# A nanobody against the helices of FliJ

A tyrosine sits amid methionines, glutamines and glutamates on the helical surface of FliJ, a flagellar protein, here from Campylobacterota. Its ring offers a binder both a greasy face and a hydroxyl for hydrogen bonding. Our binder is a 125-residue nanobody. All structures and binding effects here are computed, not measured, and may be mistaken.

Target sequence: MIKEIHVKQIRIRYIRVLEKFFTRTVSLLKLENFDHELFKKRTLKNYEEMQKAEEIELYSSYMTDVKNFIEKTMQFVNEHSKTFENERAILLKDANLLQKEKKSQSYSKDKHKHKKFNDEY

Starting nanobody: QVQLQESGGGLVQAGGSLRLSCAASGHTKNIFNGGWFRQAPGKEREFVGAINLMLGRTSYADSVKDRFTISRDNAKNTVYLEMNNLKPEDTAVYYCAAFRFPGPSAKKESDAKYWGQGTQVTVSS

The predicted pose of the binder on its target:
């Protein structure tokens, strides 16, 4: 029981950290005066903060897609593109699809009325 | 596609030192963590340590953290495992692993995308 509560707390914190990275990245991408050097700098800072969380297995397709978004974001930052315009457009499109996916999972309670705790989010 | 090539294994007396290398080739821009695992005869493969290739942050299993050091040379796409004060219990096949996801740690072998073939380390008493 105590071990199960601890595991649940770790998983919730990890999901929250991954989604925080996602929402911060979207906010930076949507800035009216987008600056790719500032985006890369802020994204690296957000990446460092994400690295402080304890990693744990996640099972939902939504969280898999969040992880894939994070991977693509960091891959683009690491590639040192001069303009980042194509990368920005790709990430914004992916973010929109991911936001729609989250909304669909929230309304899928009729499909998964008793979701597993470790995938709840 | 990424290939990992290990080198530096061998026979060493207890108290001695070895440095293992793991050279990566291919499409390495998608590799965010490098890790070392080991498997002693009759045992499960276990985590030894890892390094975040962007930040340089390292982590270690408790059994090795004061004796082993992981470092990187990003220009050579190479990760190193420096092993000091070796004990007979360190005898194992050592594997390097590469991880694509930029998560907080690279401790789970199931998360590794690419593996080296392994190099034998034997520590005699």
């Amino acid at each position: 029981m105590i071990k199960e509560i601890h595991v649940k707390q770790i998983r919730i914190r990890y999901i929250r950290v991954l989604e925080k990275f996602f929402t911060r990245t979207v906010s930076l991408l949507k800035l009216e005066n987008f600056d790719h050097e500032l985006f890369k700098k802020r994204t690296l800072k957000n990446y460092e903060e994400m690295q402080k969380a304890e990693e744990i297995e996640l099972y939902s397709s939504y969280m898999t897609d969040v992880k894939n978004f994070i991977e693509k974001t960091m891959q683009f930052v690491n590639e040192h593109s001069k303009t980042f315009e194509n990368e920005r457009a790709i990430l914004l499109k992916d973010a929109n699809l991911l936001q729609k996916e989250k909304k669909s999972q929230s309304y899928s309670k009729d499909k998964h009325k008793h979701k597993k705790f470790n995938d709840e989010y | 596609q990424v290939q990992l090539q290990e080198s530096g294994g061998g026979l060493v007396q207890a108290g001695g030192s070895l440095r293992l290398s793991c050279a990566a080739s291919g499409h390495t821009k998608n590799i965010f963590n490098g890790g070392w695992f080991r498997q002693a005869p009759g045992k499960e493969r276990e985590f030894v340590g890892a390094i975040n290739l962007m930040l340089g942050r390292t982590s270690y299993a408790d059994s090795v953290k004061d004796r082993f050091t992981i470092s990187r040379d990003n220009a050579k796409n190479t990760v190193y495992l420096e092993m000091n004060n070796l004990k007979p219990e360190d005898t194992a096949v050592y594997y390097c692993a590469a991880f694509r996801f930029p998560g907080p740690s690279a401790k789970k072998e199931s998360d590794a995308k690419y593996w080296g073939q392994g190099t034998q380390v034997t520590v005699s008493s």

Numbering is sequential along each chain, with no antibody scheme. That tyrosine is the target's Y47, and the nanobody's CDR2 and CDR3 loops initially meet over it, while CDR1 lies against the target's M74 and Q75. Each mutant is made from the best design so far, the baseline.

## The loops along the target's K67–E79 stretch

N30→T in CDR1, with F101→W, G103→A and D111→E in CDR3, yields a binder predicted to grip less firmly than the baseline. No reliable pose emerges. The binder's N30 had hydrogen-bonded to the target's Q75, and F101 had rested against its K67 and I70. A shorter polar group or a larger ring may fit poorly, but the mutations cannot be separated.

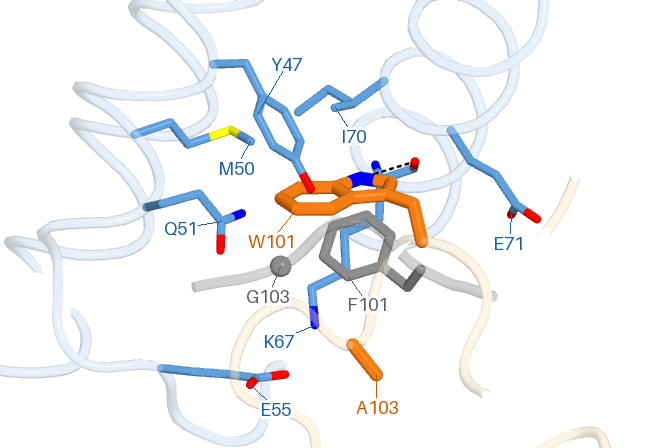
F101→W and G103→A near the target's Q51, K67 and I70, with old side chains gray, new ones orange and target residues blue. These views use one predicted model apiece and draw its polar contacts as dashes; the discussion ignores those that don't recur across predictions.

Modelling places K29→R with D111→E above the baseline, and both are kept. In CDR1, R29 grazes the target's N78 as the lysine did, and now reaches E79. The acid at binder position 111 stays near the target's E55 but is no longer close to its E57. Either change could improve the electrostatics, though the contacts are thin evidence.

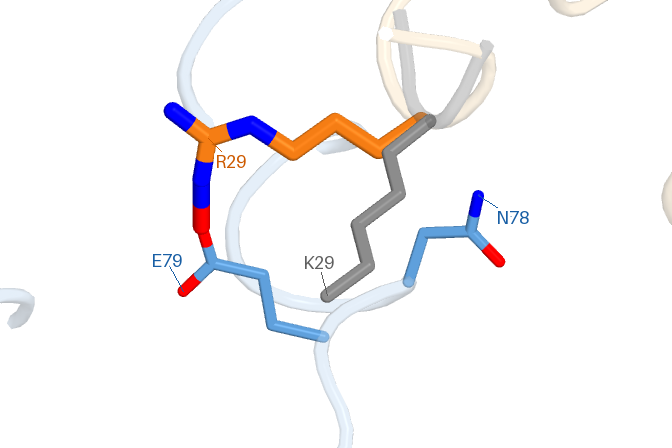
K29→R beside the target's N78 and E79.

Judged against the baseline, F32→W with F101→E confers much weaker predicted binding, with no dependable pose. The binder's F32 had covered the target's M74, Q75 and N78, where tryptophan may be too bulky. Glutamate at 101 could pair with the target's K67, but also brings charge toward its I70 and E71.

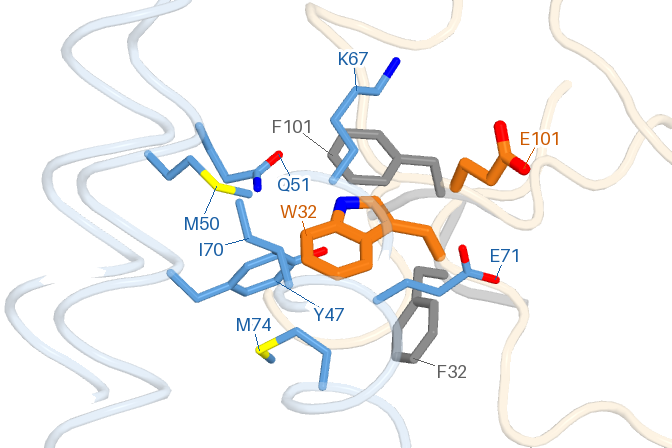
F32→W and F101→E, laid onto the earlier pose, near the target's K67, I70 and M74.

N52→I in CDR2 with F101→G gives a binder expected to hold less firmly, and its placement is uncertain. The binder's N52 had hydrogen-bonded to the target's Y47 and Q51, which an isoleucine side chain cannot do. Glycine also removes the ring from the target's K67 and I70, so either loss could matter.

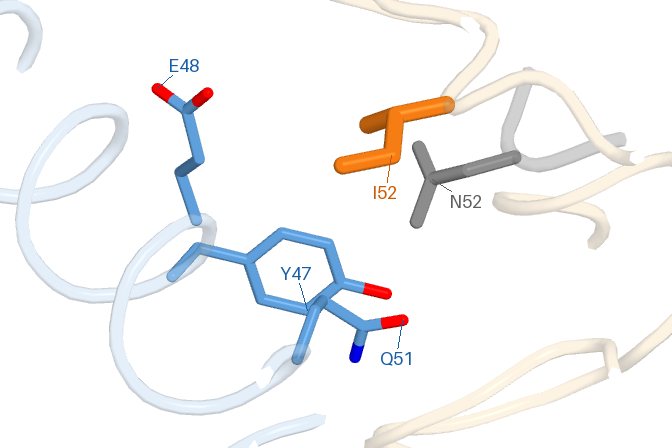
N52→I beside the target's Y47, E48 and Q51.

## CDR3 and CDR2 around the target's Y47 and Q51

F101→T with G103→L is predicted to rank above the baseline, and the pair carries forward. T101 only brushes the target's E71, while L103 takes over the ring's place against its K67 and I70. The binder's P102 gains a backbone hydrogen bond to the target's Y47, and P104 meets its M50, although R100 loses its salt bridge to E71. Apparently this patch can be covered from more than one loop position.

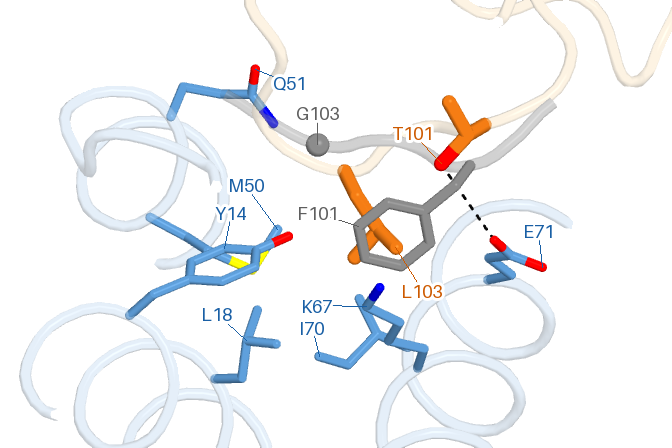
G103→L and F101→T near the target's K67, I70 and E71.

Against this new baseline, L103→P with P104→A sharply reduces predicted binding and leaves the pose unresolved. The leucine just placed on the target's K67 and I70 is gone, as is the proline against its Y14, M50 and Q51. Less hydrophobic cover and an altered backbone are both plausible causes.

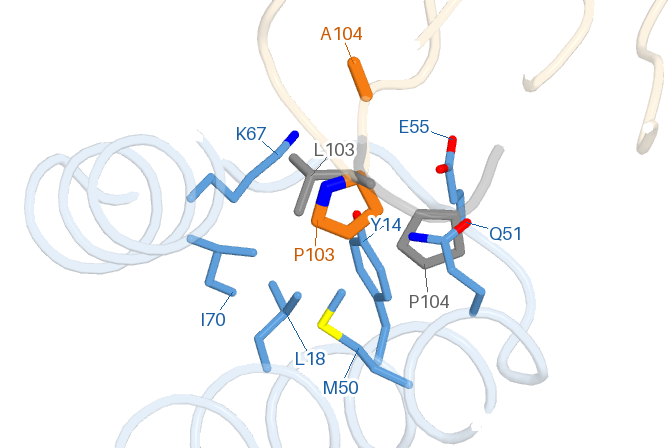
L103→P and P104→A near the target's Y14, M50, K67 and I70.

L55→F in CDR2, with R100→K, P104→K and A106→E in CDR3, yields a far looser predicted grip. The nanobody docks differently. Its L55 had lain against the target's Y47, E48 and Q51, whereas F55 sits among L18, M50, K67, I70 and E71. The binder's K104 and E106 find no lasting partner, so the ring's new contacts come at the expense of the old arrangement.

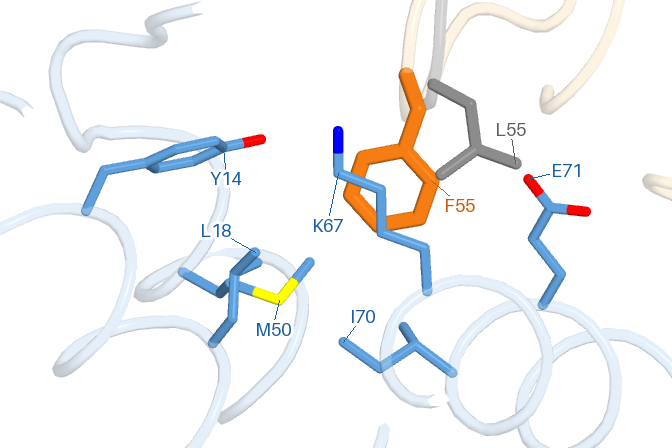
L55→F near the target's L18, M50 and I70, with the old binder laid onto the new pose.

The calculation puts L55→G, R57→H, S105→N and A106→T far below the baseline, without settling on a pose. In CDR2, glycine strips the leucine from the target's Y47, and histidine is unlikely to preserve the salt bridge from R57 to its E48. I suspect those losses most, since the two CDR3 residues had only skimmed the target's E55.

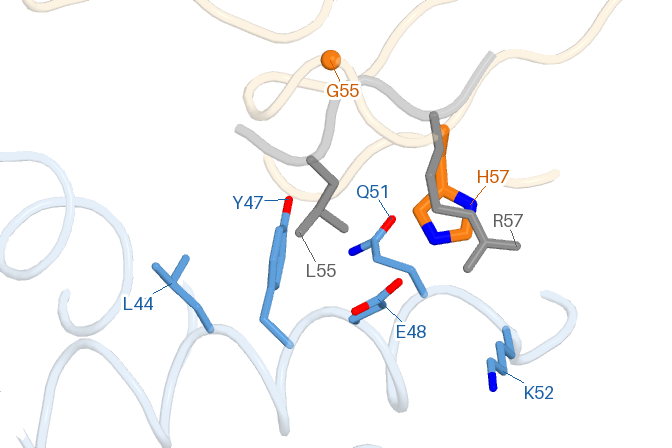
L55→G and R57→H, laid onto the earlier pose, near the target's Y47, E48 and Q51.

Relative to the baseline, P102→L with P104→L confers much stronger predicted binding, and both are adopted. L102 keeps the backbone hydrogen bond to the target's Y47, adds one to E55, and reaches M50 and I70. L104 hydrogen-bonds through its backbone to the target's Q51. Between them, L103 moves onto the target's Y14, M50 and Q51–E55 segment. Removing the prolines frees backbone amides and probably lets the loop settle more closely.

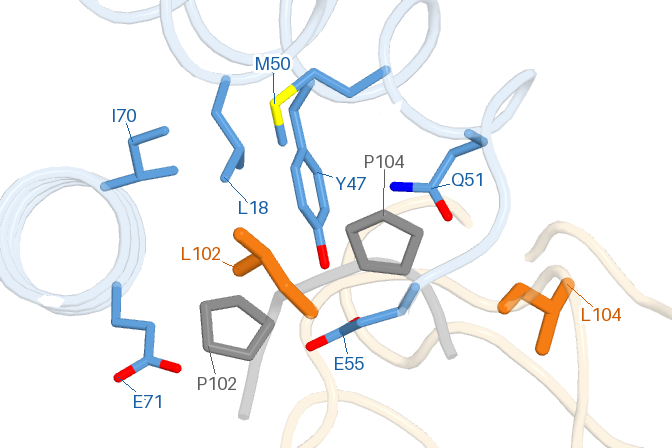
P102→L and P104→L near the target's Y47, M50, Q51, E55 and I70.

T101→I, L102→T, L103→D and E111→Y yield a binder predicted to grip far less firmly. The pose shifts: I101 takes over the target's Y47, T102 moves to its K67 and I70, and Y111 reaches its E55. D103 largely abandons the leucine's seat by the target's Y14 and M50, understandably for an acid offered a greasy patch with glutamates alongside. A restored salt bridge from the binder's R100 to the target's E71 does not compensate.

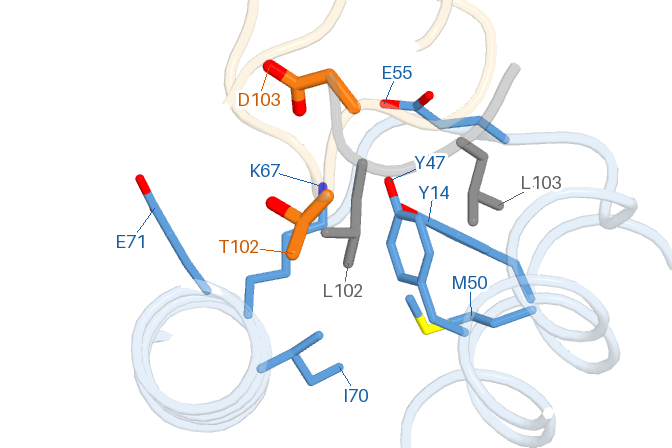
L102→T and L103→D near the target's Y14, Y47, M50, E55 and I70.

Modelling ranks M54→F, R57→I, R100→H and E109→K above the baseline, and all four stay. In CDR2, F54 lies against the target's Y47, M74 and N78, whereas the methionine had touched L44, M74, V77 and N78. I57 trades the salt bridge to the target's E48 for contact with its Q51. H100 remains marginal and K109 has no steady partner. Better packing around the tyrosine is a reasonable explanation, though no mutation is tested alone.

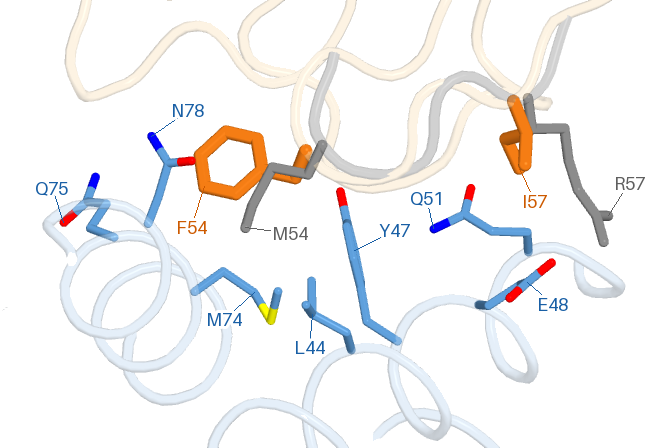
M54→F and R57→I near the target's Y47, Q51, M74 and N78.

N52→L, H100→R, L103→K and A106→S greatly diminish predicted binding, and no credible pose remains. Leucine at 52 cannot keep the side-chain hydrogen bond to the target's Y47. Lysine at 103 might seem suited to the target's nearby glutamates, but it puts charge where leucine covered Y14 and M50. The old H100 and A106 were more peripheral.

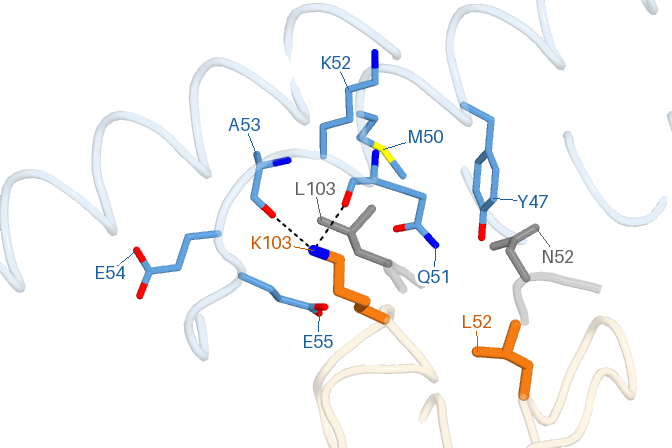
L103→K and N52→L near the target's Y47, M50 and E55.

N30→G with L103→P produces a much weaker expected grip, in a different pose. G30 loses the hydrogen bond to the target's Q75. P103 ends up against the target's E71, away from Y14, M50 and E55. Proline has neither leucine's reach nor an amide hydrogen, which may explain why the loop leaves its seat.

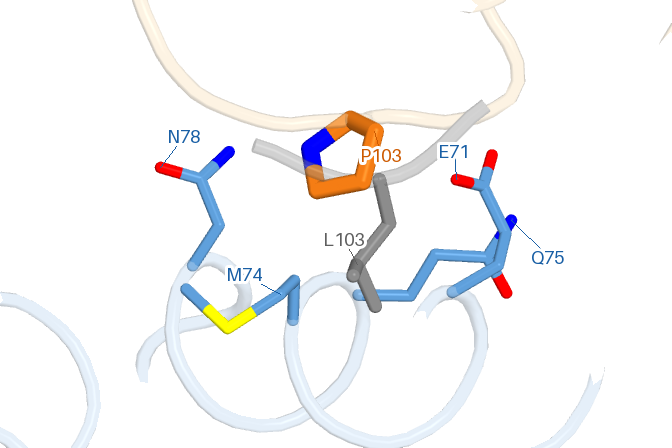
L103→P near the target's E71 and M74, with the old binder laid onto the new pose.

N52→W with I57→D falls far below the baseline in the prediction, with no trustworthy pose. Tryptophan replaces a compact hydrogen-bonding partner of the target's Y47 with a bulky ring. Aspartate gives up the isoleucine's contact with the target's Q51 and may be repelled by its E48.

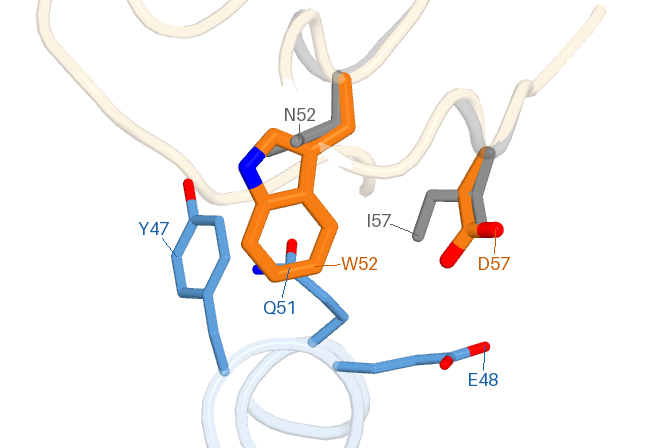
N52→W and I57→D, laid onto the earlier pose, near the target's Y47, E48 and Q51.

Judged against the baseline, I57→L, L102→F, S105→A and E111→Q confer weaker predicted binding. F102 keeps its backbone hydrogen bonds and spreads onto the target's L18, M50 and E71, while L57 adds its E48 and Q111 grazes its E55. Alanine loses the hydrogen bonds from the binder's S105 to the backbone of the target's A53 and E55, but gains a backbone bond to Q51. The contacts do not clearly explain the decline.

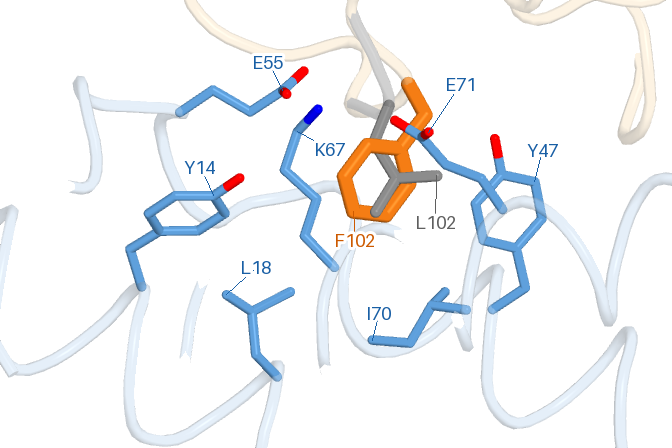
L102→F near the target's L18, Y47, K67 and I70.

## CDR1 and its neighbours by the target's Q75

F32→H with T101→I yields a binder predicted to hold far less firmly. The phenylalanine had lain against the target's E71 and Q75. H32 hydrogen-bonds to the target's Y47 and touches E71 and M74, while I101 leans on its E55. Meanwhile the binder's N30 loses its bond to the target's Q75, and L102 its packing against Y47. The new polar contact seems to come at the cost of the surrounding fit.

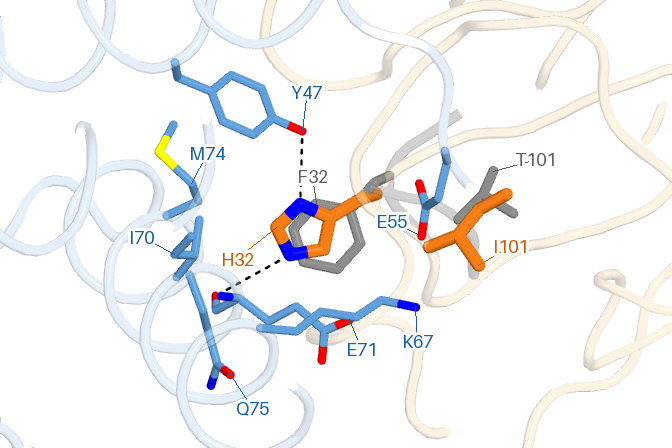
F32→H and T101→I near the target's Y47, E55, E71 and M74.

Modelling places R29→E, N30→I, F32→D and I57→D far below the baseline, with the docking undetermined. The binder's R29 had by now formed a salt bridge with the target's E79, and N30 bonded to its Q75. Both interactions are forfeited, and the new acids would lie near the target's E79, E71 and E48, making repulsion a likely contributor.

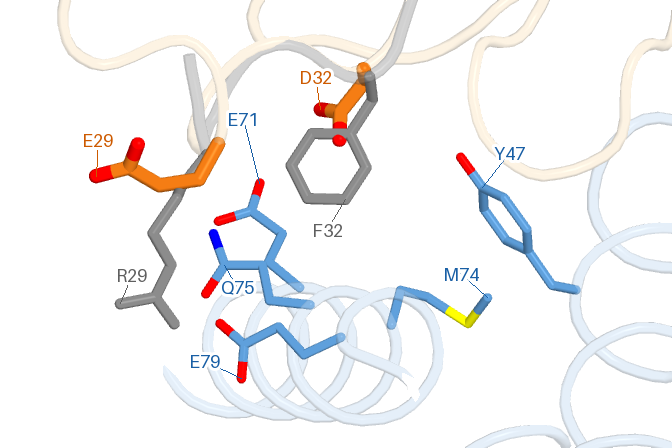
F32→D and R29→E, laid onto the earlier pose, near the target's E71, Q75 and E79.

F32→I with F54→K confers much poorer predicted binding than the baseline, and no convincing pose. One ring leaves the target's E71 and Q75, the other its Y47, M74 and N78. A branched chain and a charged one probably cover these surfaces less well, though their shares of the loss are unknown.

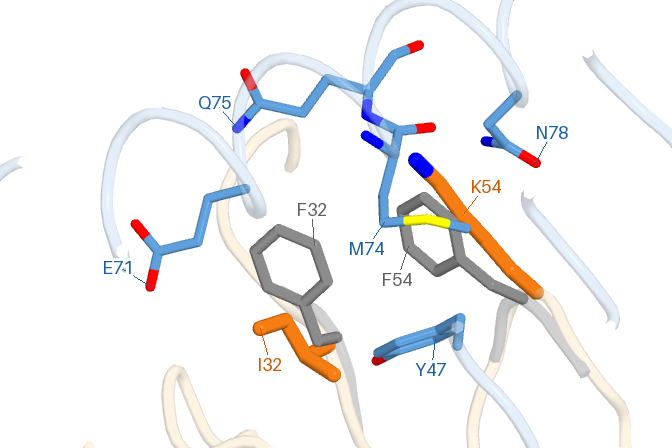
F54→K and F32→I, laid onto the earlier pose, near the target's Y47, M74 and Q75.

## The whole interface

The best design overall carries K29→R, M54→F, R57→I, R100→H, F101→T, P102→L, G103→L, P104→L, E109→K and D111→E. It is predicted to bind far better than the starting nanobody, with a confidently modelled interface.

Final nanobody: QVQLQESGGGLVQAGGSLRLSCAASGHTRNIFNGGWFRQAPGKEREFVGAINLFLGITSYADSVKDRFTISRDNAKNTVYLEMNNLKPEDTAVYYCAAFHTLLLSAKKKSEAKYWGQGTQVTVSS

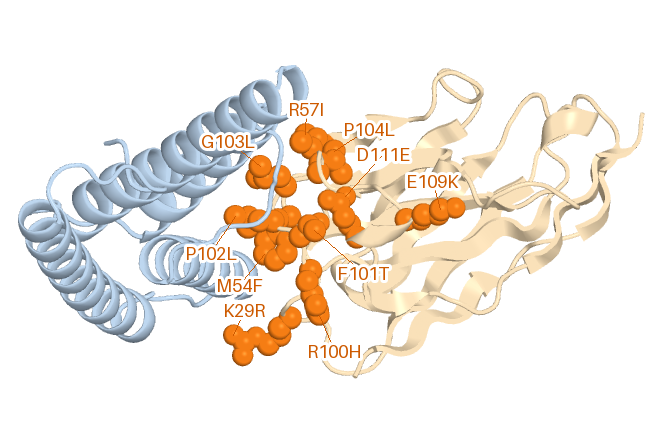
The final complex, with the target pale blue, the binder pale orange and side chains that differ from the start as orange spheres.

The predictions favor a binder that surrounds the target's Y47 with hydrophobic side chains and a compact hydrogen-bonding partner. In CDR2, that means N52 bonding to the tyrosine, F54 and L55 against it, and I57 on the target's Q51. In CDR3, they favor L102 across the target's Y47, K67 and I70, and L103 against its Y14 and M50. The backbone of binder residues 102–104 bonds to the target's Y47, Q51 and E55, with S105 securing the adjoining loop. CDR1 supplies F32 against the target's E71 and Q75, N30 to bond with Q75, and R29 to pair with E79.

Since every mutant combines changes, the cautions are inferences too. The predictions argue against proline or charge at binder position 103, acids facing the target's glutamates, and replacing N52 or F32. They also give no general reward for larger rings or extra contacts, favoring side chains that leave the neighbouring loops well seated.